Designing a minibinder against the addiction module toxin RelE

The starting design was a 65-residue minibinder that laid two helices against its target, the addiction module toxin RelE from Eubacteriales. Nothing here was measured; every structure and outcome is a computed prediction.

Target sequence: MVDGGQSGGSRPICRRLSQASFRIYRGKRGDAMMRTIKIYVPPGQPGPLLEFLPTLDEKLRRKLLQQIVRLSQIHLCDLKEPHFKHFVLEKYNQLYELREKNKVLARIIFTIRDGDIILLAPFIKRQPRDTMKALEQSLKMLADIRDAPEFAVNMKWEEYL

Starting binder sequence: QNSSSQSDQDLRNQIAFLRAMIRFLEKEAKKGGGGHDSKEIEAALALARAMLPELEREIRRRQQQ

Structure prediction before any mutation:
Amino acid sequence: MVDGGQSGGSRPICRRLSQASFRIYRGKRGDAMMRTIKIYVPPGQPGPLLEFLPTLDEKLRRKLLQQIVRLSQIHLCDLKEPHFKHFVLEKYNQLYELREKNKVLARIIFTIRDGDIILLAPFIKRQPRDTMKALEQSLKMLADIRDAPEFAVNMKWEEYL
Amino acid sequence: QNSSSQSDQDLRNQIAFLRAMIRFLEKEAKKGGGGHDSKEIEAALALARAMLPELEREIRRRQQQ
């Protein structure tokens, strides 16, 4: 578990994380908190999320964008049903799922690293195996990012909102 | 915050994010709240509007050195 402050304490992770780590510019505690949203963009390609969003109907796309905005402002202890899931199996326990629906079930797998959100595999869920495929894809994306950190890029909001 | 823990580029990216977020949320508020109720949209908007001037002051402070 990474935070910007002193470790220790056995109290709920949410309190420690909210005190220590998540600042807009990291120098100062204030009343406001915002996380940077990054996306996976492999070389020479627009990236899975950027290819996914235009395929959605307008209402679903706007609902997903509203949830991504919420992610930038949320404390970790509020990452819970119905719009978020944390995967508990050890192999996937660094991963979360953002959920929305409008006629179809849209999902985005994401992780949190150093207080930043990294959006990984997006997908439409029709069967349970779709989630497992997205989880495996997301682990590969994280491995790519570990080897080449520049593949995690800041989401250029002016282009999508 | 002083200089070295956040680059100027990161700060400019956050400012651009906040501006885009405010524009988006204002449009959603006019539509009556798409995927969220109006209270959630208003709270997110209020937070973004409070944060943006702080970041703009900080980038100006750094540019005056």
């Amino acid at each position: 578990m990474v935070d910007g402050g002193q470790s220790g304490g056995s109290r709920p992770i949410c309190r420690r994380l909210s005190q220590a780590s998540f600042r807009i510019y990291r120098g100062k505690r204030g009343d406001a908190m915002m996380r940077t949203i990054k996306i996976y963009v492999p070389p020479g390609q627009p990236g899975p999320l950027l290819e996914f969003l235009p395929t959605l109907d307008e209402k679903l796309r706007r609902k997903l964008l509203q949830q991504i905005v919420r992610l930038s402002q949320i404390h970790l202890c509020d990452l819970k049903e119905p719009h978020f899931k944390h995967f508990v199996l050890e192999k996937y326990n660094q991963l979360y799922e953002l959920r929305e629906k409008n006629k179809v079930l849209a999902r985005i797998i994401f992780t949190i690293r150093d207080g930043d959100i990294i959006l990984l595999a997006p997908f439409i869920k029709r069967q349970p195996r779709d989630t497992m495929k997205a989880l495996e894809q997301s682990l590969k994306m994280l491995a790519d990012i570990r080897d080449a950190p520049e593949f995690a890029v800041n989401m250029k909001w002016e282009e999508y909102l | 915050q002083n200089s070295s823990s956040q680059s100027d580029q990161d700060l400019r990216n956050q400012i651009a994010f906040l501006r885009a977020m405010i524009r988006f949320l204002e449009k959603e508020a006019k539509k009556g709240g798409g995927g969220h109720d109006s209270k959630e949209i208003e709270a997110a908007l209020a937070l973004a509007r409070a944060m943006l001037p702080e970041l703009e002051r900080e980038i100006r402070r750094r540019q005056q050195q």

Helix 1 supplied most of the interface. The binder's F17, L18, A20, M21, F24 and L25 covered a largely hydrophobic surface around the target's M34, V69 and W157, while binder E28 formed a salt bridge with target R62. Helix 2 lay alongside, near the target's Q73 and M34.

Each variant was built on, and compared with, the best design so far, called the baseline. Below, mutated positions always belong to the binder, and the residues they touch to the target.

The first variant combined F to Y at position 17 with F to A at position 24. F17 had touched M34, I37, S72 and W157, and F24 had covered L65, Q66, V69 and L161. The predicted effect on binding was negative. No reliable pose emerged, but removing a ring from a hydrophobic patch was a plausible cause.

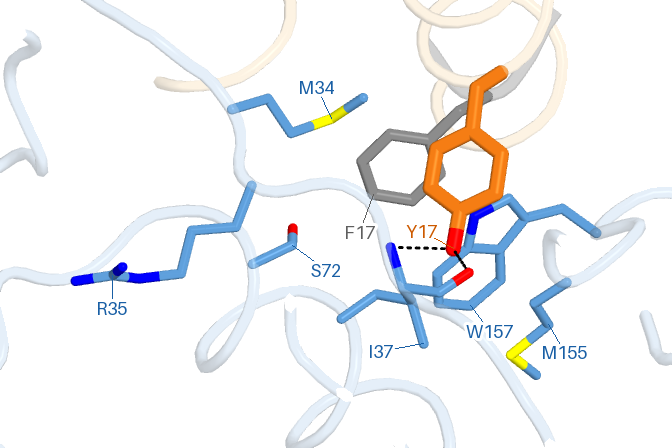
F to Y at position 17, with the old side chain gray, the new one orange, and target residues including M34, I37 and W157 blue. These views use one predicted model apiece and draw its polar contacts as dashes; the text goes by what most predictions agree on, which may be fewer bonds.

Next came Q to A at position 1, which had no lasting contact, and A to V at position 44, whose backbone hydrogen-bonded to Q73. With this pair, modelled binding suffered. The binder could not be placed with confidence; branched valine may have crowded a close approach to the target.

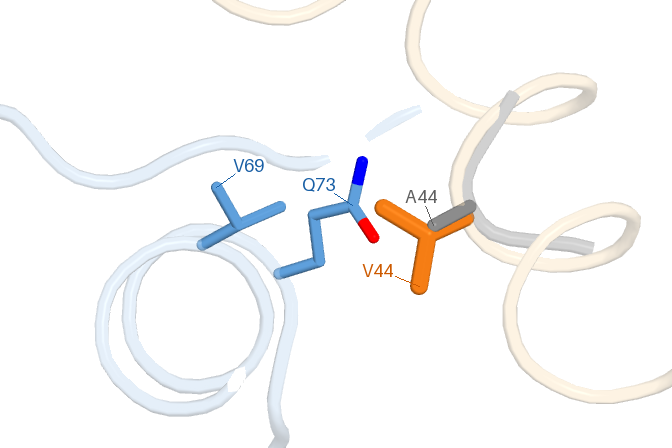
A to V at position 44, overlaid on the baseline pose beside target V69 and Q73.

A to Y at position 20, which rested on W157, was paired with G to Q at position 34, a loop residue without a steady partner. Predicted target engagement was reduced. The pose was uncertain, leaving both the bulky ring and the loss of a flexible glycine as possible causes.

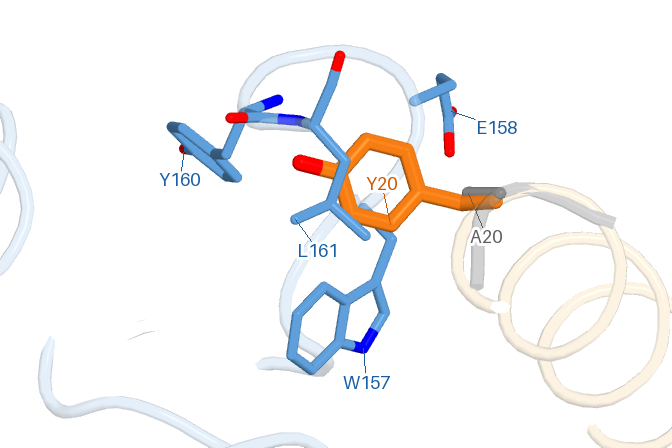
A to Y at position 20, overlaid on the baseline pose near target W157 and L161.

Another variant carried L to F at position 18, F to K at position 24 and A to V at position 44. The old residues had met M34, the patch around L65, and Q73, respectively. Placed in the baseline, these mutations shifted computed binding unfavorably. No dependable pose was found, though lysine would be expected to suit that hydrophobic patch poorly.

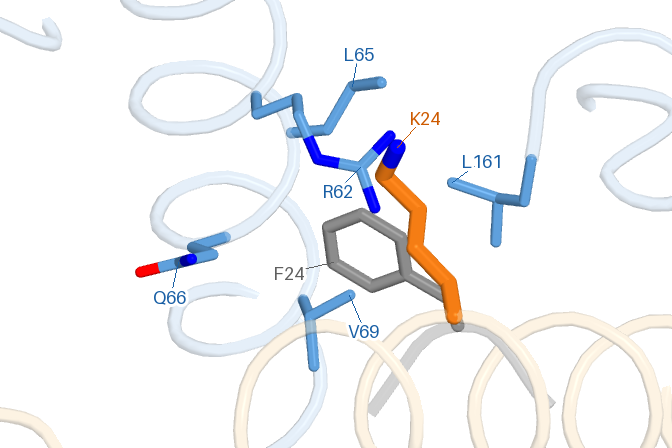
F to K at position 24, overlaid on the baseline pose against target L65, Q66 and V69.

K to R at position 27, which grazed L161, accompanied E to R at position 28, which paired with R62 and hydrogen-bonded to Q66. The effect on predicted binding was negative. The pose was unresolved, but a positive charge facing R62 could have turned attraction into repulsion.

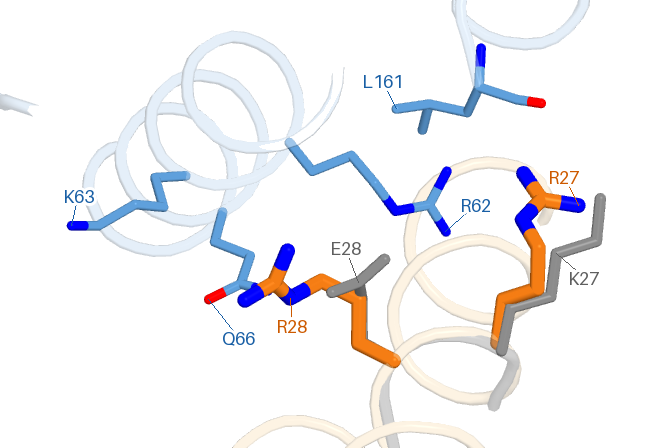
E to R at position 28 and K to R at position 27, overlaid on the baseline pose near target R62, Q66 and L161.

In helix 2, A to D at position 43, previously without a stable contact, joined M to Y at position 51, which lay on A32, M33 and M34. Here predicted binding improved greatly, and the variant became the baseline. In a shifted pose, D43 hydrogen-bonded to S21 and touched F22, while Y51 covered M33 and M34. Binder F24 also reached W157. The new polar anchor, the aromatic ring or both may have helped.

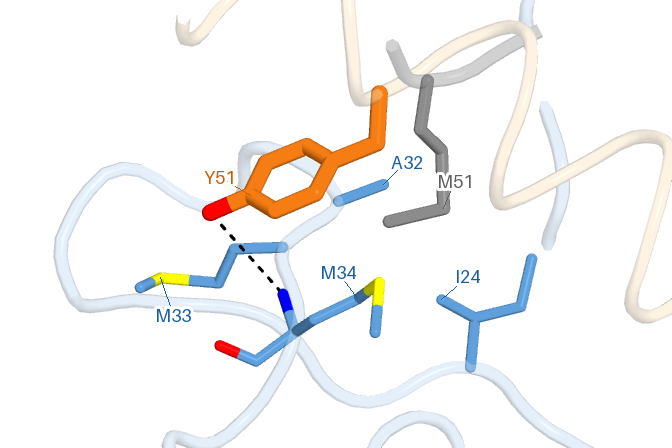
M to Y at position 51, beside target A32, M33 and M34.

L to F at position 18 was then tried with M to R at position 21. Both old residues touched M34, and M21 also met V69. Modelled engagement fell far below the baseline. There was no trustworthy pose; burying a charge in the hydrophobic centre was a likely cost.

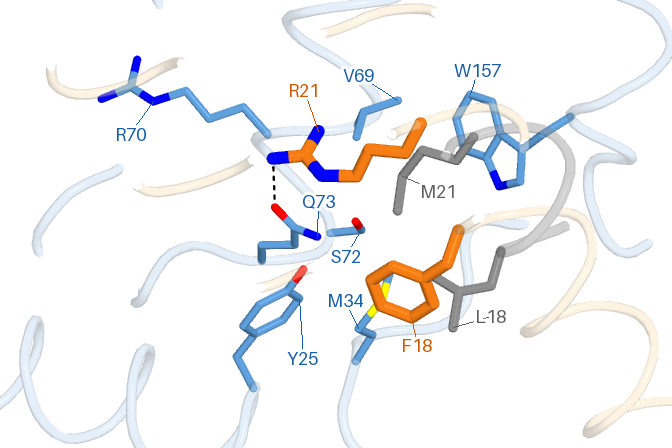
M to R at position 21 and L to F at position 18, near target M34 and V69.

F to Q at position 17, then lying on I37, M155 and W157, came with A to L at position 48, which skimmed Q73. Together they shifted predicted binding favorably, and both were carried forward. The binder moved, Q17 hydrogen-bonded to the backbone of I37 and M155, and L48 settled on M34. Glutamine's amide can satisfy backbone groups as a phenyl ring cannot, although leucine's packing may also have contributed.

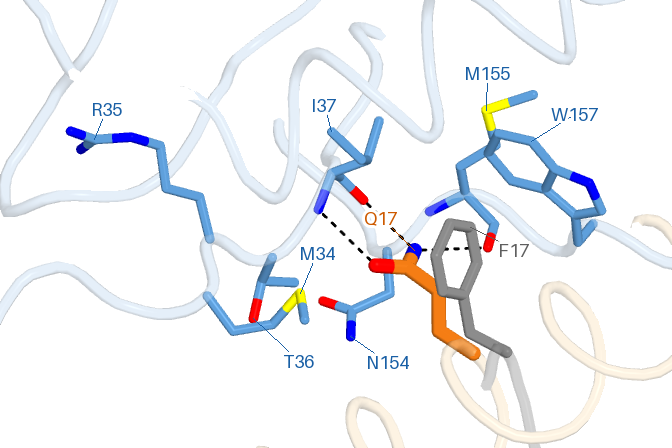
F to Q at position 17, beside target I37, M155 and W157.

R to M at position 23, which brushed E158, was combined with D to E at position 37, a loop residue with no regular partner. The computed effect on binding was neutral, so the baseline stood. M23 reached L161 as binder F24 left it, and E37 grazed Q66, suggesting an even exchange of contacts.

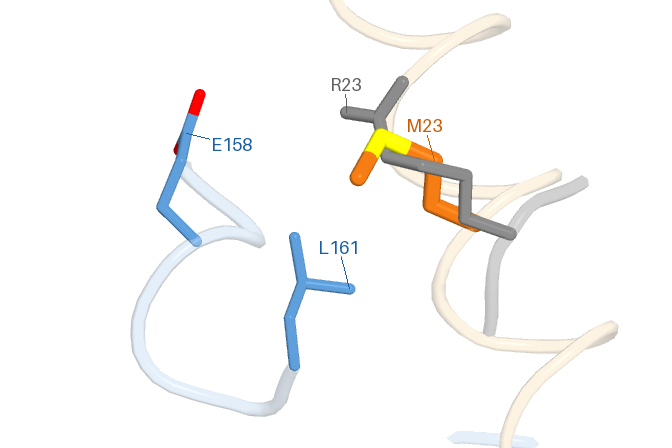
R to M at position 23, near target E158 and L161.

D to E at position 37 returned, now with A to L at position 44, the backbone partner of Q73. With these mutations, predicted binding suffered. E37 found no steady contact, while L44 pressed on V69 and R70. The pose moved and binder L48 lost M34, so the larger side chain may have displaced helix 2.

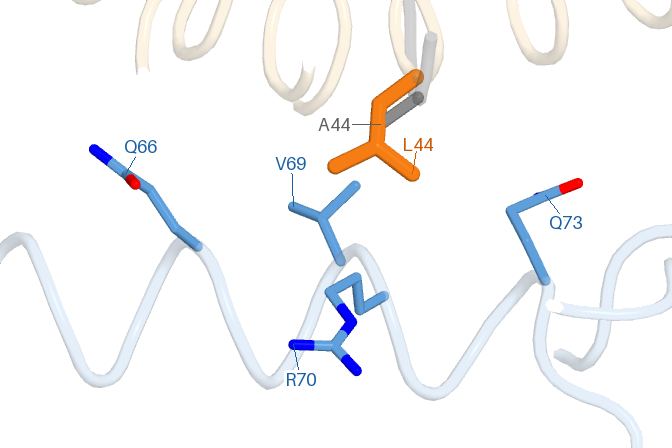
A to L at position 44, among target V69, R70 and Q73.

Q to K at position 14, which hydrogen-bonded to T36, went with I to R at position 41, which lightly touched Q66. Predicted engagement was comparable to the baseline, and neither was kept. K14 bonded to the backbone of M34 instead, and R41 stayed marginal. The new bond perhaps offset losses such as that between binder E28 and Q66.

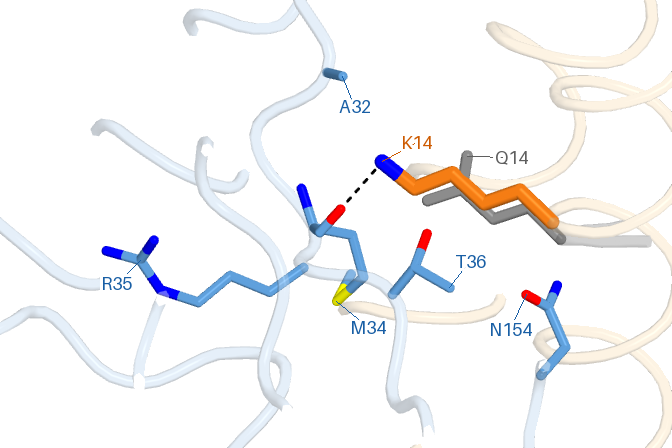
Q to K at position 14, near target M34 and T36.

Q to M at position 17 replaced the amide bonded to I37 and M155, alongside A to D at position 50, which had no settled contact. In the baseline, this pair shifted modelled binding very unfavorably. M17 lay on M34 and T36, and D50 touched R26. Losing the backbone hydrogen bonds probably mattered, though the aspartate could not be excluded.

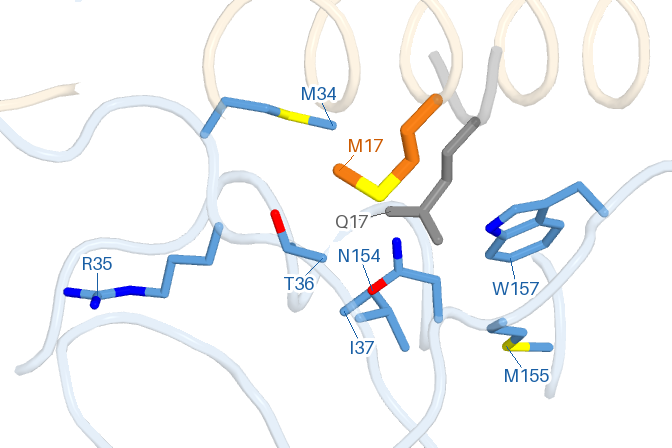
Q to M at position 17, among target M34, T36, I37 and M155.

F to K at position 24, whose ring covered L65, Q66, V69, W157 and L161, was paired with A to G at position 46, outside the contact surface. The predicted effect on binding was strongly negative. No credible pose remained. A charge in the hydrophobic patch was the likelier cause, but glycine could also have weakened helix 2.

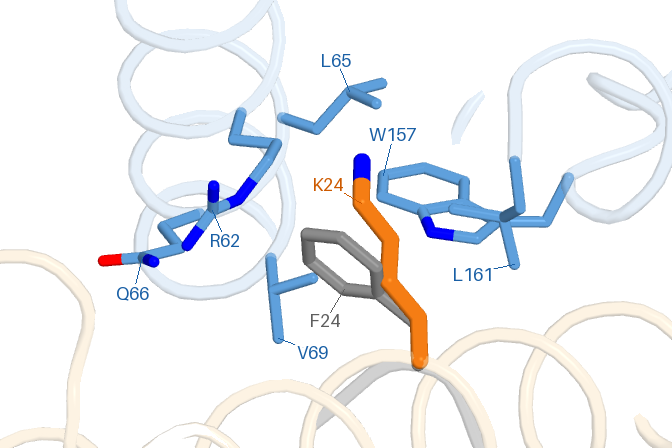
F to K at position 24, overlaid on the baseline pose near target L65, V69 and W157.

E to D at position 40, which just reached R70, accompanied A to T at position 44, backbone-bonded to Q73. In this case computed binding suffered. D40 had no lasting partner, and T44 only brushed V69 and Q73, without the hydrogen bond. This again suggested limited room at position 44.

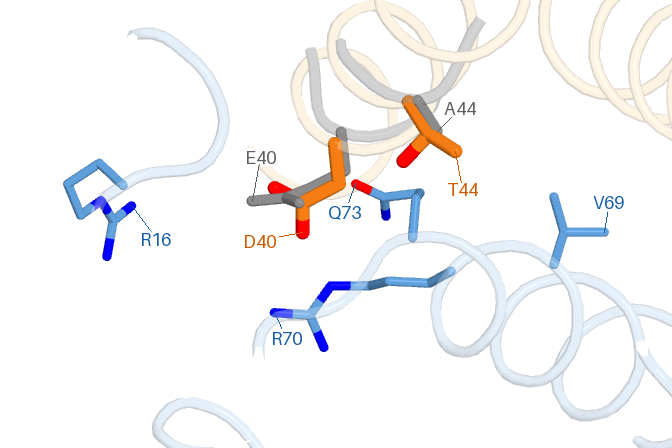
A to T at position 44 and E to D at position 40, near target V69, R70 and Q73.

The next variant combined N to S at position 2, A to G at position 20 and L to G at position 47. N2 had no steady partner, A20 rested on W157, and L47 on Q73. Predicted engagement improved, and this became the baseline. S2 stayed free and the glycines made only glancing contacts, but binder M21 gained M34 and S72, and binder R23 gained L161. Trimming side chains may have let the helices settle into a better fit.

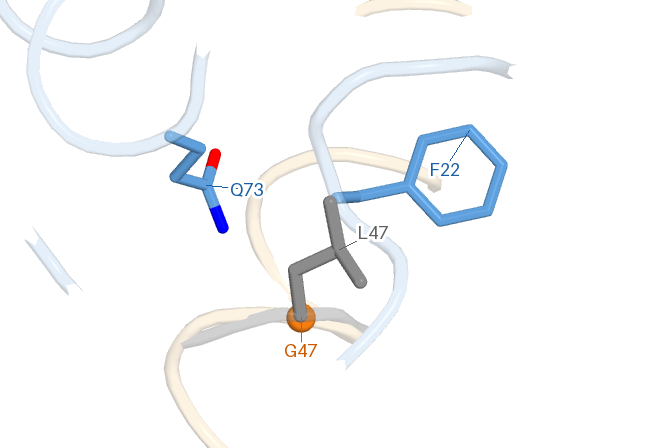
L to G at position 47, near target F22 and Q73.

F to L at position 24, now spanning L65, Q66, V69, W157 and Y160, came with E to K at position 54, which lacked a stable contact. These mutations shifted predicted binding unfavorably. L24 reached only L65, W157 and L161, while K54 skimmed A32. Leucine, though hydrophobic, apparently could not replace the ring's broad coverage.

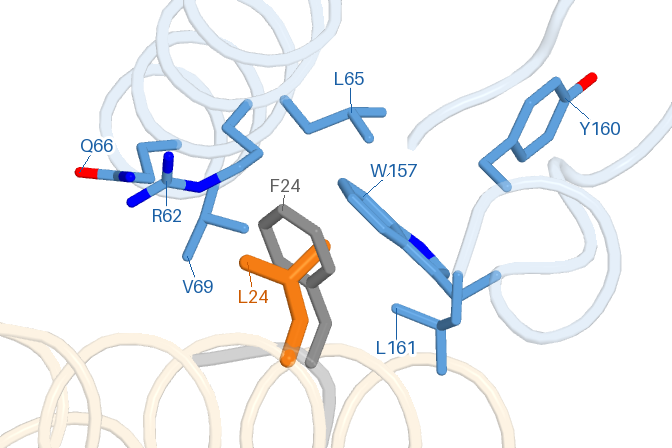
F to L at position 24, among target L65, V69, W157 and Y160.

G to E at position 20, E to A at position 28 and E to D at position 40 were tried together. G20 had grazed W157 and L161, E28 had held R62 and Q66, and E40 had brushed R70. The modelled effect on binding was neutral, and the baseline stayed. E20 formed a salt bridge with K156 and bonded to the backbone of W157, though close to the like-charged E158, and D40 paired with R70. These gains may have balanced the lost bridge to R62.

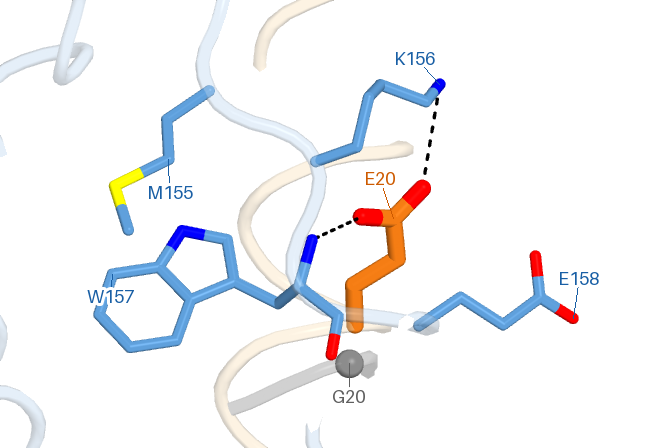
G to E at position 20, beside target K156, W157 and E158.

K to R at position 27, which touched L161 and bonded to its backbone, joined E to F at position 40, on the fringe of R70. With this pair, predicted binding improved, and both were kept. R27 stayed on L161 without the hydrogen bond, F40 lay across Q66, Q67 and R70, and the backbone of binder G32 and G33 bonded to R62. A ring can pack against the carbon stems of long polar side chains, which may explain part of the gain.

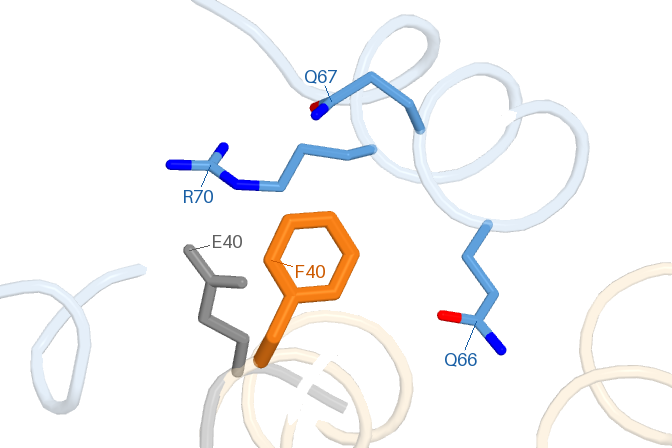
E to F at position 40, against target Q66, Q67 and R70.

That variant was the best overall, with a confidently modelled interface and predicted binding far better than the start.

Final binder sequence: QSSSSQSDQDLRNQIAQLRGMIRFLEREAKKGGGGHDSKFIEDALAGLRAYLPELEREIRRRQQQ

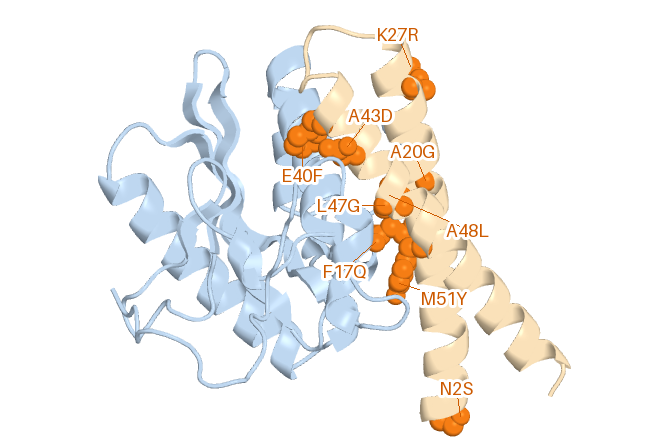
The final complex, with the target pale blue, the binder pale orange, and side chains that differ from the start as orange spheres.

The predictions favored a hydrophobic centre on helix 1, with phenylalanine at position 24 and methionine at 21 against the target's V69 and W157, flanked by leucines at 18 and 25. At its edges they favored polar partners: glutamine at 17 for the backbone of target I37 and M155, and glutamate at 28 for target R62, although alanine was tolerated there when salt bridges formed elsewhere. On helix 2, the preferred design placed phenylalanine at 40 near target R70, and leucine at 48 and tyrosine at 51 on target M34. It also kept alanine at 44, glycine at 20 and 47, and aspartate at 43, whose early contacts did not persist.

Because mutations came in groups, these preferences remain inferences. On that basis, the predictions favored avoiding positive charge at positions 21, 24 and 28, loss of the ring at 24, a hydrophobic replacement for the amide at 17, and anything larger than alanine at 44.